The target is a bacterial universal stress protein, and the binder is a 66-residue minibinder.

Target sequence: MIEYPKYKKVLFCTDFSENSDCAFDYAFGVAKRDEGILYILHVIPEIPNQYYSVLYSNRENFKKIKKAIQENIDERYQDQYLSQIKDKTKVRIVTRSGGEDEEILKFIRKENVDIIVMGTHGRTGLKHVFLGSVAEKIIRRSPIPVFVIPCKGKTGRT

Starting binder sequence: HRRVMVLRSNLRLLGINDIEEDVVEVELDDGEAVAEFAGRPVRVRLLSDDEFSLERNGAEVVRPVL

Modelled complex:
Amino acid sequence: MIEYPKYKKVLFCTDFSENSDCAFDYAFGVAKRDEGILYILHVIPEIPNQYYSVLYSNRENFKKIKKAIQENIDERYQDQYLSQIKDKTKVRIVTRSGGEDEEILKFIRKENVDIIVMGTHGRTGLKHVFLGSVAEKIIRRSPIPVFVIPCKGKTGRT
Amino acid sequence: HRRVMVLRSNLRLLGINDIEEDVVEVELDDGEAVAEFAGRPVRVRLLSDDEFSLERNGAEVVRPVL
């Protein structure tokens, strides 16, 4: 007798691009169907080592920059995803810093995520590339199912 | 006692949209507090030296400590 899988912990990875956004509906639907937790994760690129000395020499400016980045990211979460959700029960907003694929994979292991939902392309959307570099790395290395949504070139809304 | 800076934008993610202050500092007792924002309780927890969470009505927002 075969038991079908349930996805109680669903990870949606976003870079806030339109390509990422169209995958959101699928992530939300998967989480709702199984009454699971929806994690919405964005990874901020790490600061290269060559810039650390400049940033630390002016700590007040560093704090202001971090605050402004946080506020911008919060507005994006709100405008693009949370505005569409009436009941935020079991919704978790998480932001990390570092290498995107590494932080996603680390999050999956730490939280015991059941499935990842992501778009095929990110903010660059390179037309000659079949699959964006982050999506490719995640598909190769993920220990769990990856639900990849091909959301290329859609500009109209019905 | 540790303090975390809760941004107005953080609270908007929990559906709290009527806060006038740009930043509210919350003092944590043993890494936790229940703070009120416009009469709405929010649980604030320090998750590590670098992260804290805001929880309200089953929604959770994890943010870096500024």
């Amino acid at each position: 007798m075969i038991e079908y899988p349930k996805y109680k912990k669903v990870l949606f990875c976003t870079d806030f691009s339109e390509n990422s956004d169209c995958a959101f509906d699928y992530a939300f639907g998967v989480a709702k169907r199984d009454e699971g937790i929806l994690y919405i994760l964005h990874v901020i690129p790490e600061i290269p080592n060559q810039y650390y000395s400049v940033l630390y020499s002016n700590r007040e400016n560093f704090k202001k920059i971090k605050k402004a980045i946080q506020e911008n990211i919060d507005e994006r979460y709100q405008d693009q995803y949370l505005s569409q959700i009436k009941d935020k029960t079991k919704v978790r907003i998480v932001t990390r810093s570092g290498g995107e694929d590494e932080e996603i994979l680390k999050f999956i292991r730490k939280e015991n995520v059941d499935i990842i939902v992501m778009g095929t392309h990110g903010r660059t959307g390179l037309k000659h590339v079949f699959l964006g570099s982050v999506a490719e790395k995640i598909i190769r290395r993920s220990p769990i199912p990856v639900f990849v949504i091909p959301c290329k070139g859609k500009t109209g809304r019905t | 006692h540790r303090r975390v800076m809760v941004l107005r934008s953080n609270l908007r993610l929990l559906g709290i949209n009527d806060i006038e202050e740009d930043v509210v500092e919350v003092e944590l007792d043993d890494g936790e507090a229940v703070a009120e924002f416009a009469g709405r309780p929010v649980r604030v927890r320090l998750l590590s030296d670098d992260e804290f969470s805001l929880e309200r009505n089953g929604a959770e927002v994890v943010r870096p400590v500024l």

The site combines a helical surface of the target, running from K63 to L82, with the loop K88 to K90 and the strand V91 to R96. The binder's sixth strand pairs with that strand, while its helix lies against the helical surface. All structures and binding effects here are computational predictions, not experimental measurements. Each candidate is compared with its parent, the best design up to that point.

The first candidate carries S9Y, and its engagement with the target likely fades sharply. In the parent, S9 of the binder's helix rests against target E71 and D74 and hydrogen bonds to D74. With tyrosine, no reliable bound arrangement emerges. The ring is probably too large for a place where serine fits closely.

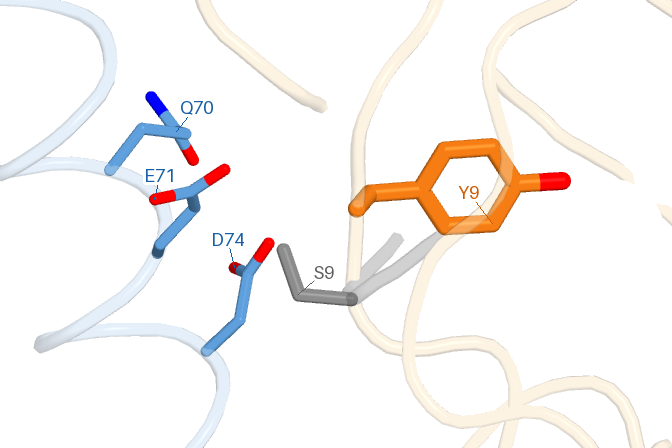
S9Y overlaid on the parent's pose near target Q70, E71 and D74, with the old side chain gray, the new one orange and target residues blue. Dashes in these pictures mark polar contacts in a single prediction; only those that persist from model to model count as bonds in the text.

The M5R variant is predicted to bind the target about as well as the parent. Position 5, in the binder's first strand, makes no consistent contact with the target as methionine or arginine, so the added charge has no evident partner. M5 stays.

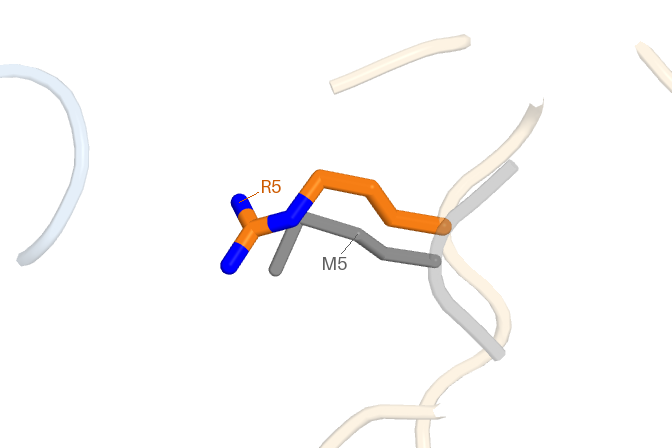
M5R, with no target residue close enough to draw.

The predicted effect of S9N on binding is a large reduction. Asparagine still touches target D74, but loses the hydrogen bond to it and the contact with E71. Binder N10 and G58 also lose backbone hydrogen bonds, and V23 leaves target K67. Even a modestly larger polar group seems to unsettle the wider interface.

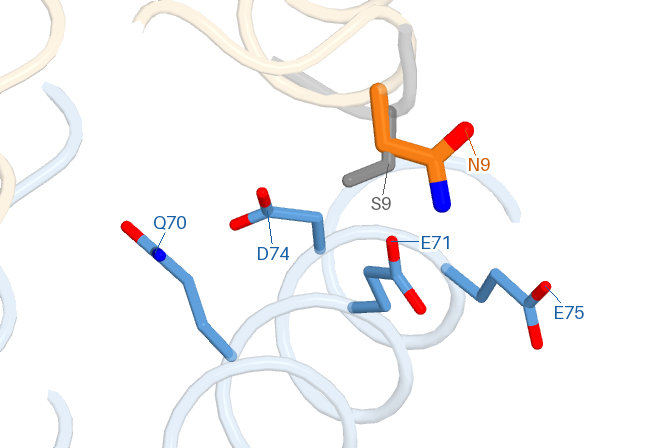
S9N beside target Q70, E71, D74 and E75.

For L13R, the prediction is much weaker binding. L13, on the binder's helix, nestles among target D74, Y77, Q78 and L82, and the arginine variant has no dependable docked structure. Although D74 offers an opposite charge, this patch probably needs a compact hydrocarbon against its aromatic and aliphatic groups.

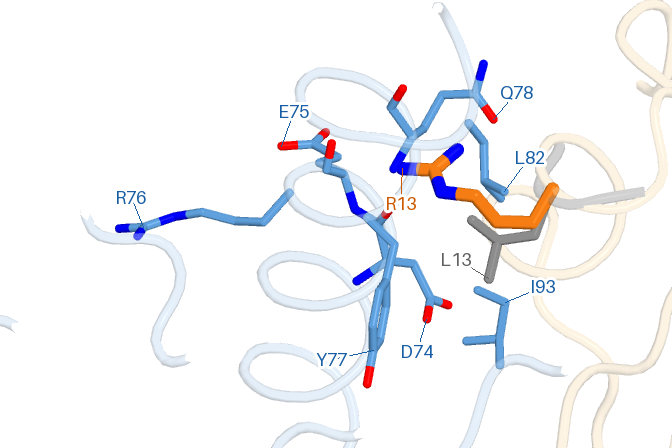
L13R overlaid on the parent's pose among target D74, E75, R76, Y77, Q78, L82 and I93.

With S9R and L66D together, engagement likely falls steeply. The parent has S9 bonded to target D74 and its last residue, L66, against target K66 and K67. Both replacements look complementary in charge, yet no credible complex is found. The other results at position 9 cast suspicion on arginine, but the two effects cannot be separated.

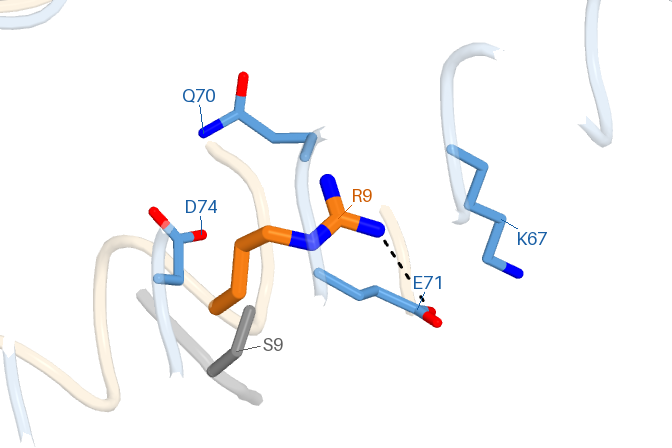
The S9R replacement with target K67, Q70, E71 and D74.

The N57A variant is expected to bind about as well as the parent. This binder loop residue hydrogen bonds to target T89 through its backbone, which alanine does equally well. The side-chain amide appears dispensable, but removing it brings no gain, and N57 is retained.

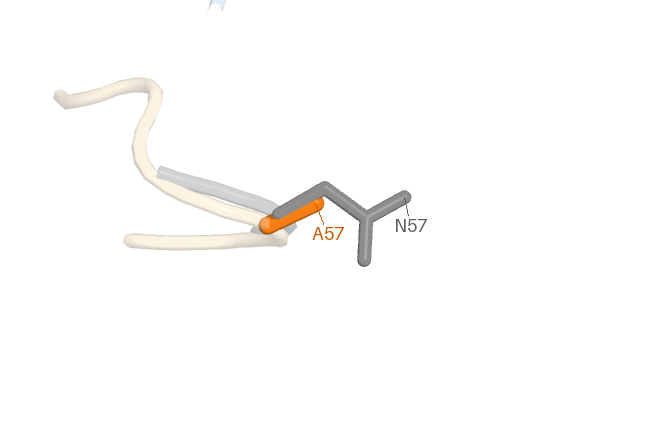
N57A, with no target residue within drawing range.

The computed effect of S9L is a large reduction in binding. Leucine cannot hydrogen bond to target D74 through its side chain and keeps no stable target contact. Binder R8, R12 and E51 find new contacts, but L7 leaves target K67 and Q70, and N10 loses its backbone bond to D74. The interface apparently shifts around a residue it cannot accommodate.

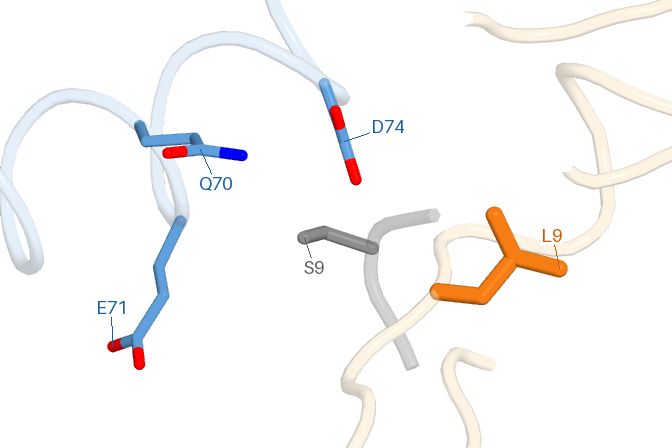
S9L near target Q70, E71 and D74.

The next candidate pairs R12L with D22N and is predicted to bind far worse. In the parent, helix residue R12 only grazes target Q78, while loop residue D22 forms a salt bridge with target K67 close to the like-charged E71. The variant cannot be placed with confidence. Losing the bridge may outweigh any relief of repulsion, though R12L could also be responsible.

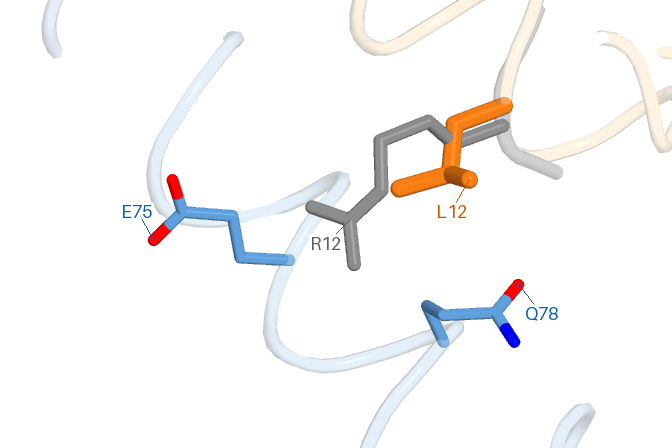
The R12L replacement near target E75 and Q78.

The E60Y variant's engagement likely fades severely. E60, in the binder's sixth strand, pairs its backbone with target V91 and I93, while its side chain lies along R92 and forms a salt bridge with it. Tyrosine yields no reliable complex, suggesting that the charge pair helps hold the strands together.

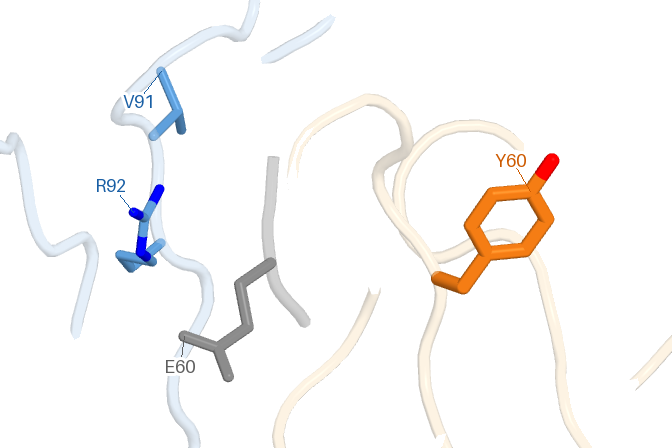
E60Y overlaid on the parent's pose beside target V91 and R92.

The L66M variant is modelled as binding about as well as the parent. At the binder's tip, methionine keeps the contact with target K67 but not K66, and binder V61 and R63 lose some packing. These contacts seem to matter little, and leucine stays.

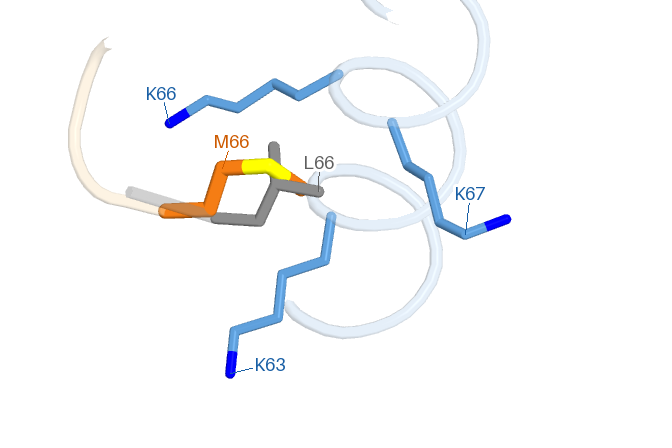
L66M with target K63, K66 and K67.

The predicted effect of N10Q with V62I is an improvement. In the binder's helix, glutamine gives up the hydrogen bonds of N10 to target D74 and only brushes Q70 and D74. In the sixth strand, isoleucine keeps the packing on target V94 and extends the backbone pairing from I93 to T95. Binder R63 and P64 settle against T95, while some packing on Q70 and I93 disappears. Better strand pairing is a plausible cause, although neither replacement is tested alone. This candidate becomes the parent.

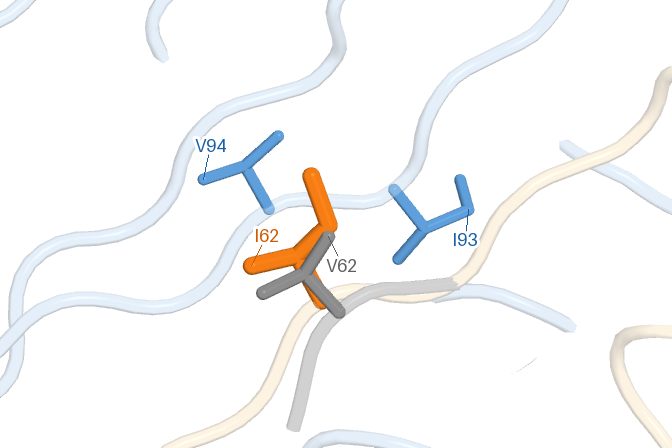
The V62I replacement beside target I93 and V94.

For G58V, the prediction is far poorer binding. G58, in the loop before the binder's sixth strand, hydrogen bonds through its backbone to target R92. With valine, no trustworthy docking remains. Glycine allows backbone conformations that branched residues resist, and this loop may depend on one.

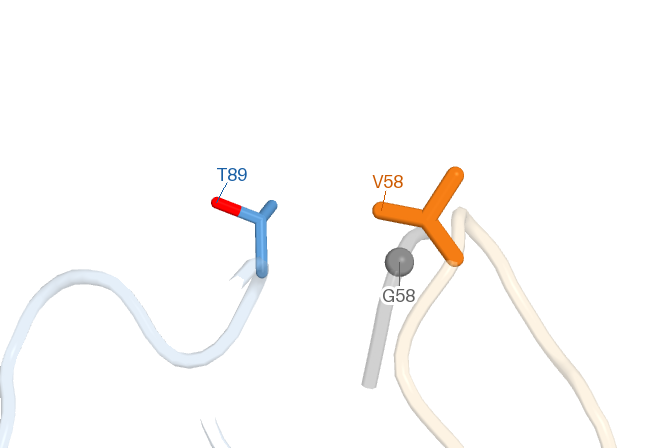
G58V near target T89.

When N57D is combined with A59P, engagement likely weakens. Binder position 57 loses its faint contact with target T89. At the start of the sixth strand, proline trades alanine's packing on target K88 for T89 and makes a backbone bond to R92, while G58 loses its own. The rigid ring may reshape the loop unfavorably, but the aspartate could contribute too.

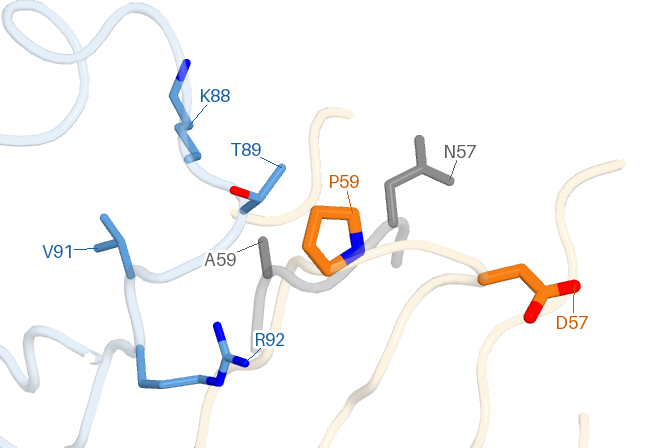
A59P and N57D with target K88, T89, V91 and R92.

The variant carrying Q10N and G58T is predicted to bind worse. Asparagine restores the hydrogen bonds from binder position 10 to target D74. Threonine keeps the backbone bond to target R92 and adds packing and a hydrogen bond to T89. These gains do not explain the decline. Strain from a branched residue at 58 would agree with G58V, but remains an inference.

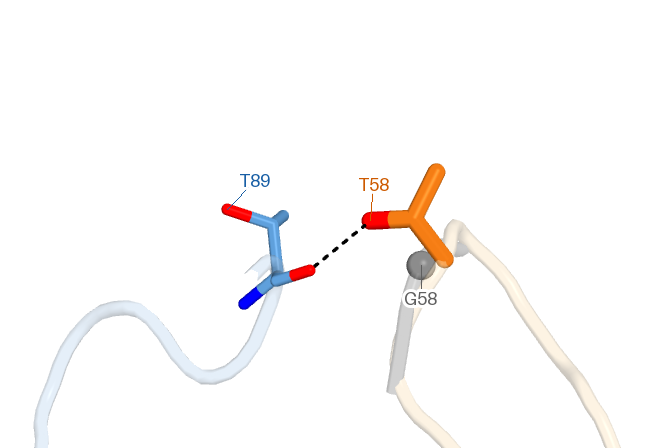
The G58T replacement near target T89.

The computed effect of V23L with L66M is neutral. In the binder's second strand, leucine rests on target K67 as valine does. The terminal methionine keeps target K67 and Q70 but loses K66. The lysine's hydrocarbon stem seems to accept either set of nonpolar neighbors, and the parent is unchanged.

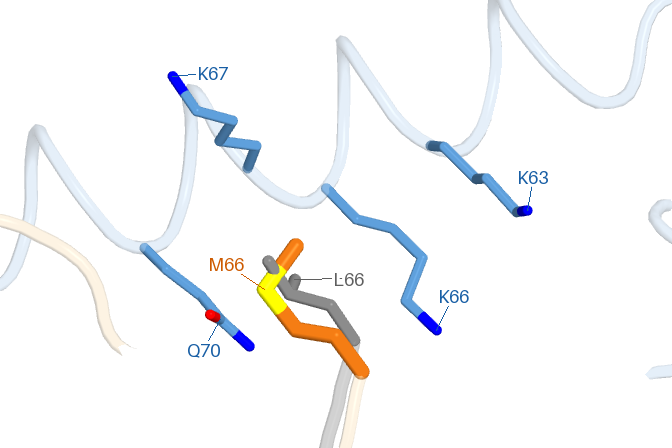
The L66M replacement with target K63, K66, K67 and Q70.

For Q10S, the prediction is stronger binding. Where glutamine scarcely reaches the target, serine hydrogen bonds to target D74 through both backbone and side chain. Binder L7 also regains target Q70, although R63 loses its packing on T95. A short hydroxyl side chain probably lets the helix sit close to the carboxylate. S10 is carried forward.

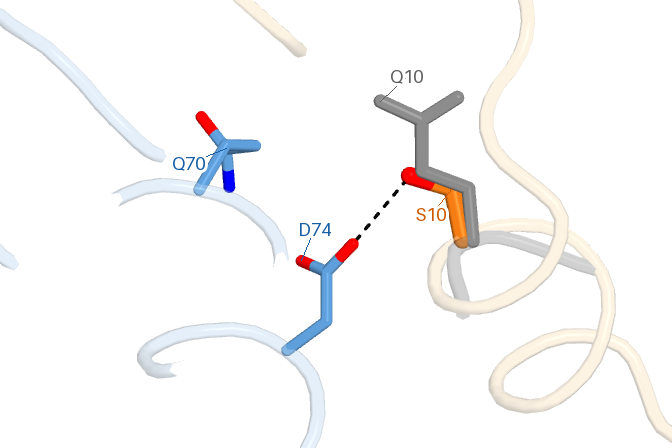
Q10S beside target Q70 and D74.

The R63A variant's engagement likely intensifies. R63, in the binder's sixth strand, lies against target Q70, forms a salt bridge with D74 and hydrogen bonds to T95. Alanine makes only glancing contact with Q70 and T95, so the contacts alone do not account for the gain. Arginine may be costly to immobilize, or may crowd a carboxylate already served by binder S9 and S10. This candidate is the new parent.

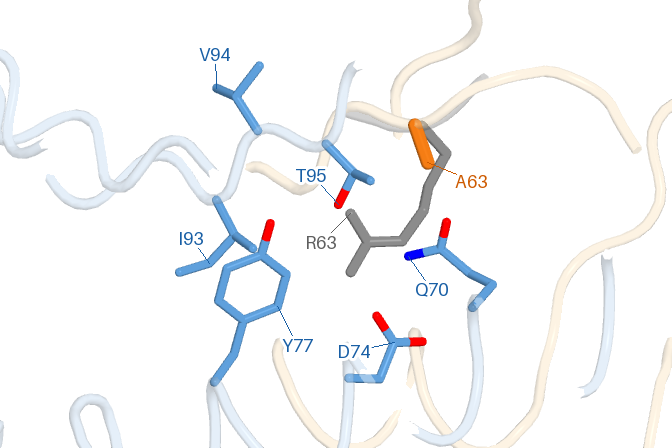
R63A among target Q70, D74, Y77, I93, V94 and T95.

The A63S variant is expected to bind about as well as the parent. Serine, like alanine, just skims target Q70 and T95, and binder V61 picks up packing on target I93. The hydroxyl gains no bond to the target, consistent with small size being what matters here. A63 stays.

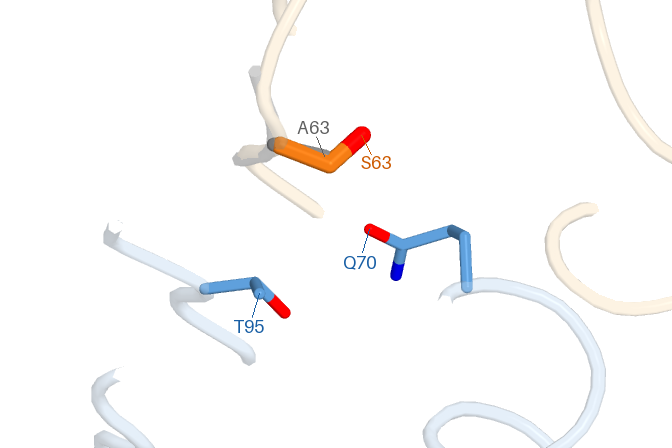
A63S near target Q70 and T95.

The predicted effect of L7A with E60I is a large reduction. Alanine shortens the first-strand side chain that covers target K67 and Q70, while isoleucine removes the charge that pairs with target R92. No dependable complex results. The loss at position 60 echoes E60Y, but the share due to L7A is unknown.

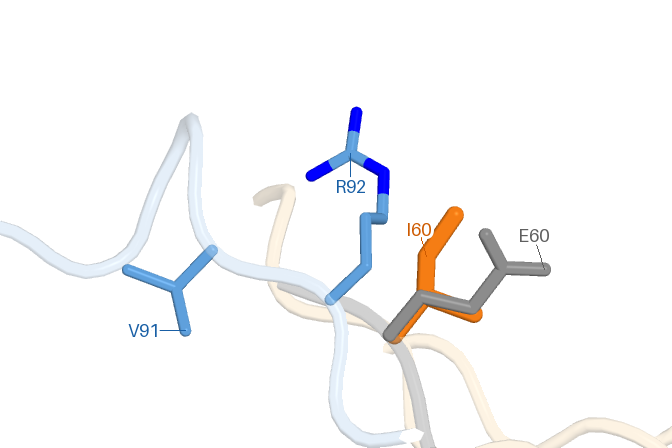
The E60I replacement beside target V91 and R92.

The best design overall differs from the start by N10S, V62I and R63A. It is predicted to bind far better, and its interface is modelled with confidence.

Final binder sequence: HRRVMVLRSSLRLLGINDIEEDVVEVELDDGEAVAEFAGRPVRVRLLSDDEFSLERNGAEVIAPVL

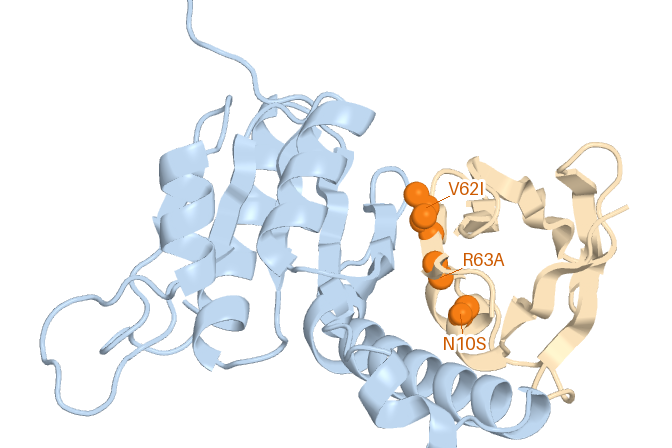
The final complex, with the target pale blue, the binder pale orange and the side chains that differ from the start shown as orange spheres.

Against this target, the predictions favor a binder that holds both the exposed strand and the neighboring helix. On the strand side, binder positions 60 and 62 pair their backbones with target V91, I93 and T95. Glutamate at 60 complements target R92, and a branched hydrophobic residue at 62 covers V94, with isoleucine adopted only as part of a double replacement. Glycine is favored at binder position 58, and a small residue, alanine or serine, at 63.

On the helix side, the predictions favor serines at binder positions 9 and 10 to hydrogen bond with target D74, and leucine at 13 against target Y77 and L82. The best design also keeps L7 and D22 beside target K67, and E51 paired with target R96 and K110, though their individual contributions are untested. Binder positions 5, 23, 57 and 66 tolerate the conservative or peripheral changes M5R, V23L, N57A and L66M.

The predictions argue against anything larger than serine at binder position 9, arginine at 13 or 63, branched residues at 58 and loss of the acid at 60. A close fit appears to count for more here than an extra contact or a nearby opposite charge.